Sequence changes in a minibinder against threonine-phosphate decarboxylase

The target was threonine-phosphate decarboxylase from Pseudomonadota.

Target sequence: MAPDHGGGLRAAASAWGRPPADWLDLSTGISPWSWPVPAIPTPVWQRLPEPDGLPDIARTWAGAPEQAGCLPVPGTQAVIQRLPHCLPPSRVGVPHPGYAEHAHCWRQAGHHVIPLPHDSVAPPLETLDVLVWINPNNPTGRRTPAGRLAAWHRQLAARSGLLVVDEAFIDTEPVASLATLTGSEGLLVLRSLGKFFGLAGLRAGLVFGPRALCARLDAELGPWAVSHPARWVMARALADRPWQVAQRYRLAGAAQRLADCLAHHGLPPAGGTGLFQYCPHPRAATLHGALAARGILTRHFAEPSALRFGLPGQSHDWRRLEAALRAASPDREGGEPLHHVDGPRGDC

Starting binder sequence: MSQEDKDLYEIGKLLVELSELVKKLQKGKGSEKDKKRIKKILKELKKVAKRYDKNMDEPGNKIIVKFGDEEDIKNPEELVKSVYKNH

All structures and binding outcomes here were computed predictions, and none was measured.

The first variant applied V16E/Y52E/G60E to the starting design, the initial parent. In the binder's first helix, V16 lay against target R241, P242 and V245. Y52 in the second helix grazed target R250, and loop residue G60 had no regular partner. The predicted binding outlook was strongly negative, and the parent was kept. The variant could not be placed reliably on the target. A carboxylate beside proline and valine may have been costly to strip of water, though the other changes could also have contributed.

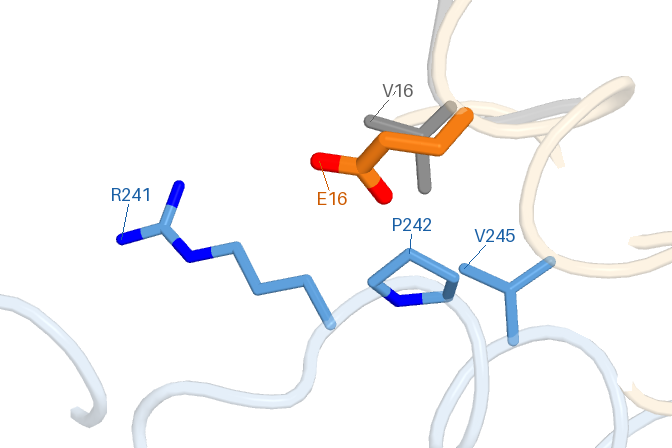
V16E beside target R241, P242 and V245, with the old side chain gray, the new one orange and target residues blue. Only one of the repeated predictions is pictured each time, with dashes for its possible hydrogen bonds; the discussion ignores those that don't recur across predictions.

L8D replaced a first-helix leucine that rested against target A246 and R250. It seemed from the prediction that this left affinity lower, and the change was dropped. No dependable binding arrangement emerged. Although aspartate can pair with arginine, the site probably needed a nonpolar surface against the alanine and the hydrocarbon stem of R250.

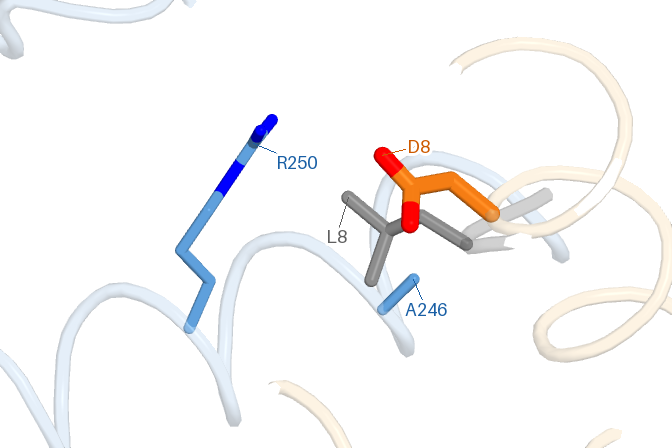
L8D near target A246 and R250, with the variant laid onto the earlier design's pose.

D5P/L8N/I64F altered the same leucine, along with first-helix D5, which brushed target R250, and first-strand I64, which brushed target Y249. Applied to the parent, these changes yielded a much looser predicted binder and were discarded. Its position on the target was uncertain. Asparagine, like aspartate, would have removed nonpolar contact at position 8, and proline might have disturbed the helix, but the effects were not separated.

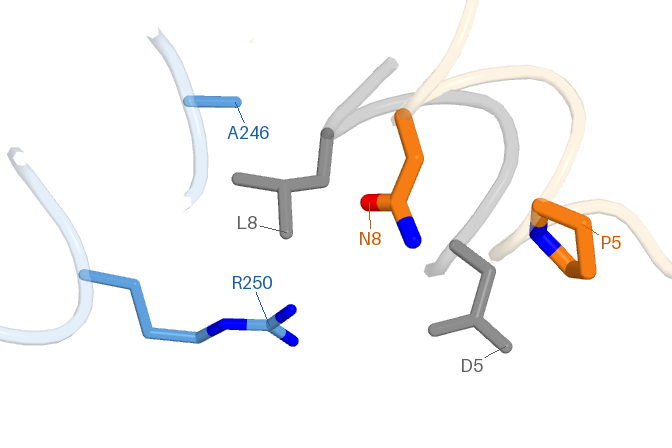
L8N and D5P near target A246 and R250, with the variant laid onto the earlier design's pose.

L8D/I63L/I64Y combined the aspartate with changes to the first strand, where I63 leaned on target Y249 and I64 only skimmed it. Upon these changes, the complex was predicted to form far less readily, so the parent stayed. Again there was no trustworthy placement. The decline exceeded that of L8D alone, suggesting an added cost from one or both strand changes.

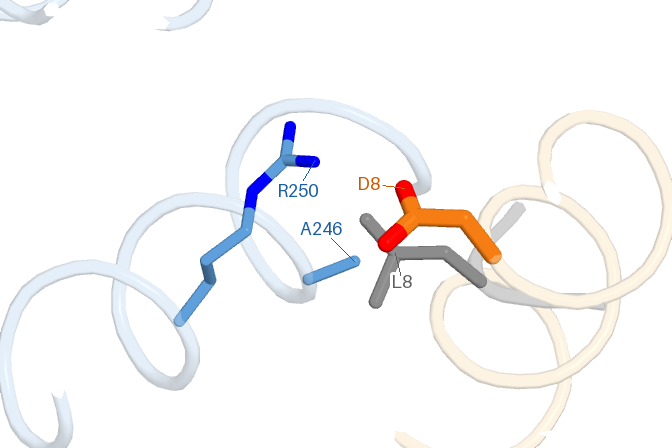
L8D from this variant near target A246 and R250, laid onto the earlier design's pose.

L15I changed a first-helix residue that touched target V245 and Y249. It appeared beneficial to predicted binding, and this variant became the parent. The binder repositioned, with I15 meeting V245 but no longer Y249. The contacts alone did not explain the gain. Isoleucine keeps leucine's nonpolar character but branches closer to the backbone, which may have allowed a better seating of the helix.

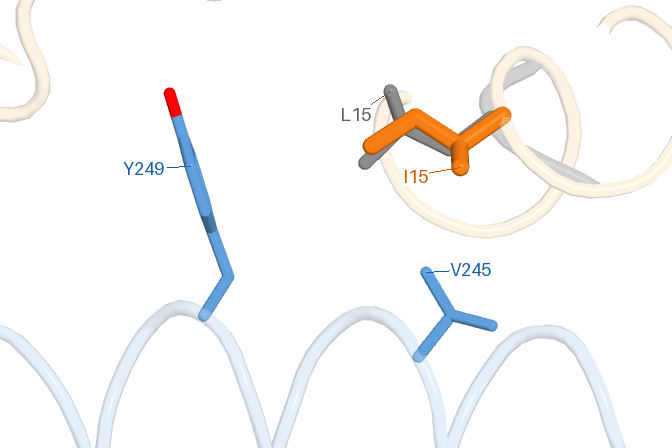
L15I beside target V245 and Y249.

H87F changed the binder's last residue, which had no consistent contact with the target. Taken on its own, it appeared neutral for predicted binding and was not kept. The binder adopted a different position, with F87 against target Y249. Aromatic rings can pair well, but any benefit from this one may have been offset by the rearrangement.

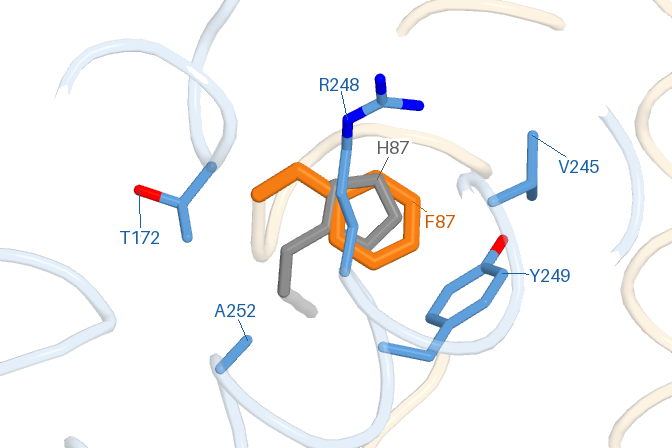
H87F near target T172, V245, R248, Y249 and A252, with the old binder laid onto the new pose.

I15R replaced the isoleucine that sat against target V245. The computed outlook for binding was sharply negative, and I15 was retained. The model found no convincing way to seat the variant. A long, positively charged side chain was probably a poor match for valine on a target helix already rich in arginine.

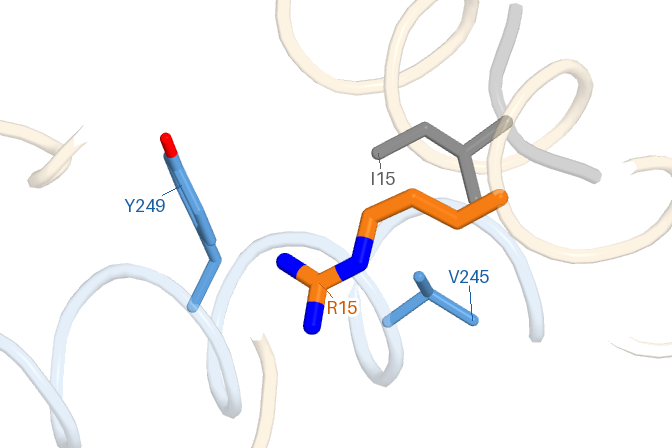
I15R beside target V245 and Y249.

K40E/I64N/K66P changed second-helix K40 and loop residue K66, neither of which engaged the target, and I64, at the edge of target Y249. It seemed that these left predicted affinity about where it was, and the parent was unchanged. E40 stayed out of contact, N64 grazed Y249 and P66 settled against it. As the binder moved, I15 reached Y249, and binder N61 formed hydrogen bonds with target W318 and the backbone of G313. Binder D5 lost a salt bridge to target R250, and L8 lost contact with it too. The gains and losses may have cancelled.

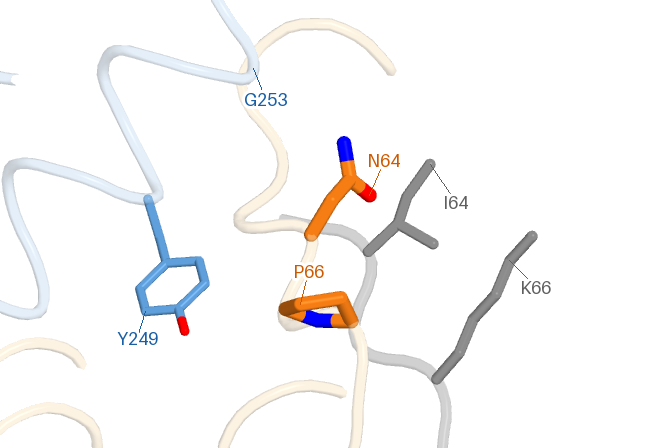
K66P and I64N near target Y249 and G253, with the old binder laid onto the new pose.

I64N was next tried alone, again replacing the marginal contact with target Y249. Applied to the parent, it yielded a binder predicted to be roughly equivalent and was not adopted. N64 had no lasting partner, while binder F67 came against Y249 in a shifted arrangement. The isoleucine apparently contributed little that could not be replaced.

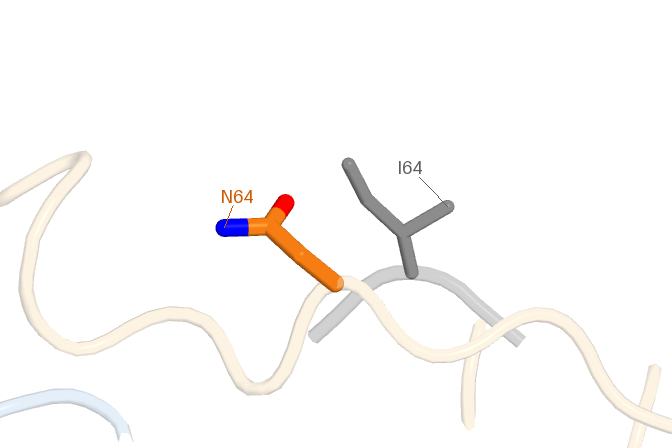
I64N, with no target residue close enough to be drawn.

K13A/K40E/E78D shortened first-helix K13, which touched target P242, and changed K40 and loop residue E78, both away from the contact surface. Upon these changes, the modelled complex formed far more readily, and all three joined L15I in the new parent. A13 still met P242, while E40 and D78 remained unengaged. The binder reseated itself: I15 reached target Y249, N61 met target G253, binder E77 met target R248, and I63 left Y249. A small side chain may have let the helix approach P242 more comfortably, and removing lysines may have eased repulsion from the target's arginines. No change was isolated, however, and K40E had already appeared in a neutral variant.

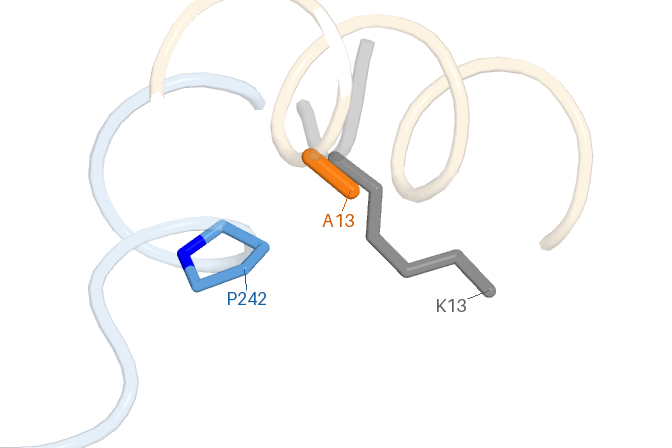
K13A beside target P242.

A13T/E20Q/Y84M changed the alanine against target P242, a first-helix glutamate salt-bridged to target R241, and a second-strand tyrosine resting on target R257. The set appeared highly detrimental to predicted binding and was discarded. T13 only grazed P242, and Q20 and M84 disengaged. With the binder displaced, I63 regained Y249, but binder I11 left that tyrosine, V16 left P242, and binder E58 lost its hydrogen bond to target S315. Removing both a charge and an aromatic ring that partnered arginines plausibly hurt, though the threonine could have shared the blame.

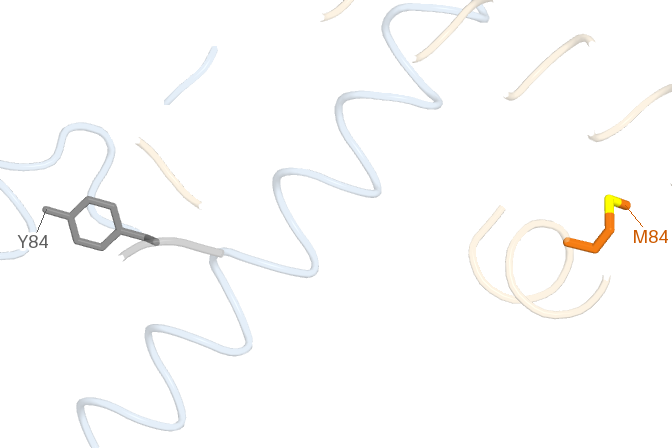
Y84M, with the old binder laid onto the new pose and no target residue close enough to be drawn.

V16Y/E77Q/Y84M altered V16, which touched target R241 and P242, Y84 at target R257, and loop residue E77. That glutamate lay against target V245, R248 and Y249, forming a salt bridge with R248 and a backbone hydrogen bond to Y249. Taken together, the changes appeared to disfavor predicted binding strongly, and the parent stood. Y16 touched R241 and V245, while Q77 and M84 lost hold. The binder shifted, giving up the contacts of I11 with Y249, E58 with S315 and N61 with G253. The larger ring at position 16 may have pushed it aside just as other attachments were removed.

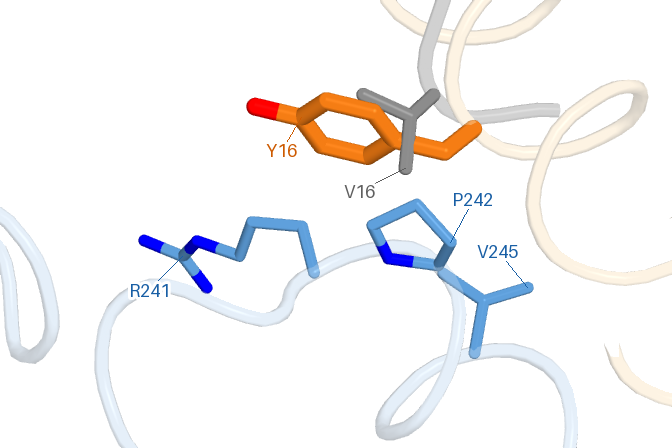
V16Y beside target R241, P242 and V245.

Y9K/N61T/V80I changed first-helix Y9, which hydrogen-bonded to target D240 and lay across D240, P242 and W243. First-strand N61 touched target G253, and second-strand V80 touched target Y249. The modelled binding outlook was very unfavorable, and none of the changes was kept. K9 found no stable partner, T61 met target R257, and I80 stayed on Y249. In the altered placement E58 paired with R257 and I63 returned to Y249, but I15 left Y249 and E77 drew away from R248 and Y249. Lysine probably could not replace a flat ring over proline and tryptophan, even with an aspartate nearby, although its effect was not isolated.

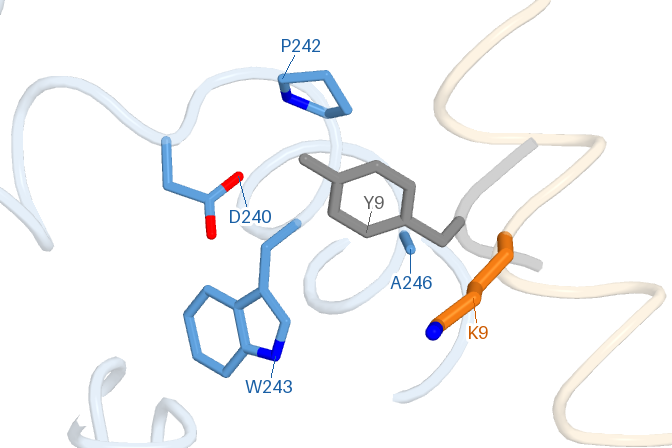
Y9K near target D240, P242, W243 and A246.

Y9H/E20N/E77K replaced the tyrosine at target D240, P242 and W243, and the glutamates paired with target R241 and R248. It seemed that these left computed affinity much lower, so the parent was retained. H9 preserved the hydrogen bond to D240 and contact with P242 and W243, but N20 only brushed R241 and K77 disengaged. The binder moved, trading P242 for V245 at V16 and bringing E58 against S315, while I11 left Y249 and N61 left G253. Since histidine kept much of tyrosine's role, the lost salt bridges and reversed charge near R248 were the likelier causes.

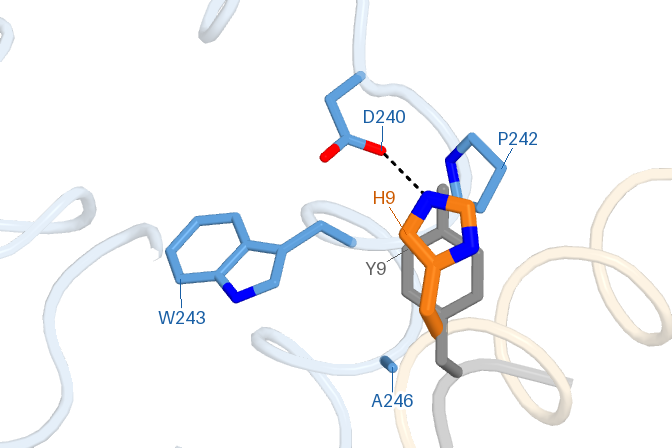
Y9H near target D240, P242, W243 and A246.

P76F changed a loop proline, next to E77, that had no persistent target contact. Applied to the parent, it yielded a far looser predicted binder and was dropped. F76 just reached target Y249, and the binder slid so that I11 left Y249, N61 left G253 and E77 left V245. Proline restricts backbone shape, so it may have served by holding the loop in position.

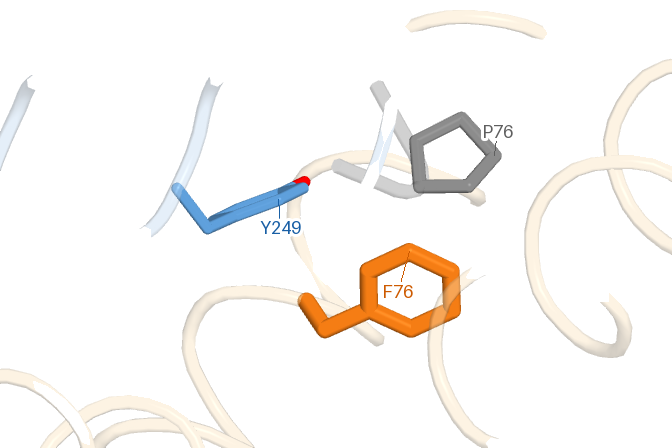
P76F near target Y249, with the old binder laid onto the new pose.

E77Q alone removed the charge from the residue touching target V245, R248 and Y249. Upon this change, the complex was expected to form less readily, and E77 was kept. Q77 retained only a glancing contact with Y249, and a new hydrogen bond from N61 to that residue's backbone did not compensate. Glutamine is close to glutamate in size, which pointed to the salt bridge with R248 as the important feature.

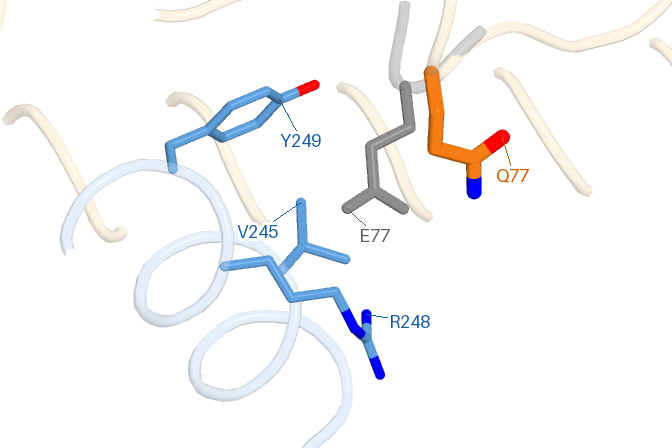
E77Q near target V245, R248 and Y249.

I15E/V80A/Y84S changed I15, against target V245 and Y249, and shortened V80 and Y84, which met target Y249 and R257 respectively. The combination appeared detrimental to predicted binding and was not carried forward. E15 kept both neighbors and added a hydrogen bond to Y249, but A80 and S84 lost contact. E58 paired with R257 and I63 met Y249, while N61 left G253 and E77 withdrew from V245 and R248. The shortened strand residues may have accounted for the decline, so glutamate at position 15 could not be judged separately.

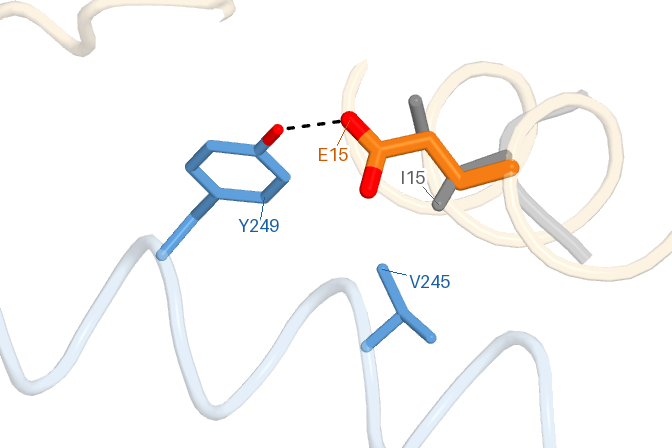
I15E beside target V245 and Y249.

The best design overall carried K13A/L15I/K40E/E78D. It was predicted to bind far better than the starting design, with a confidently modelled interface.

Final binder sequence: MSQEDKDLYEIGALIVELSELVKKLQKGKGSEKDKKRIKEILKELKKVAKRYDKNMDEPGNKIIVKFGDEEDIKNPEDLVKSVYKNH

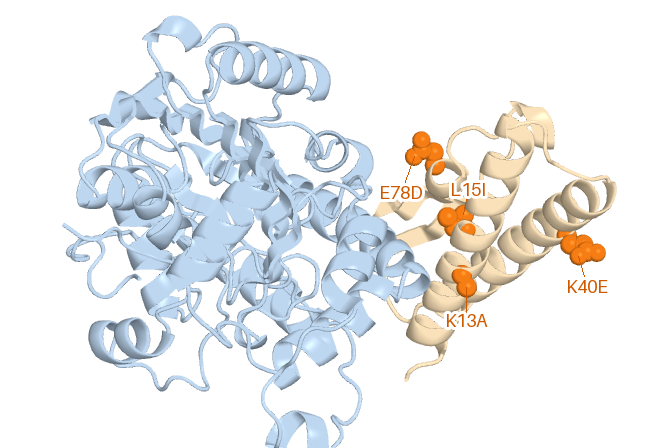
The whole final complex, with the target pale blue, the binder pale orange and the side chains that differ from the start as orange spheres.

The predictions favored a binder whose first helix covered the target from D240 to R250 with mostly nonpolar side chains. These were leucine at position 8 against A246 and R250, a hydrogen-bonding ring at 9 against D240, P242 and W243, and isoleucine at 15 against V245 and Y249. Compact A13 and V16 flanked target P242, though neither was tested alone. Binder I11, V80 and S82 also surrounded Y249, with S82 hydrogen-bonding to its backbone.

The target's arginines favored acidic or aromatic partners: binder E77 for R248 and, on evidence from combined changes only, E20 for R241 and Y84 for R257. Binder N61 at G253 and E58 at S315 extended the interface, while binder K23 remained near the like charge of R241, untested. The predictions argued against aspartate at position 8, arginine at 15, removing the charge at 77 and replacing P76 with phenylalanine. They gave no reward for simply adding a contact to Y249 from position 87.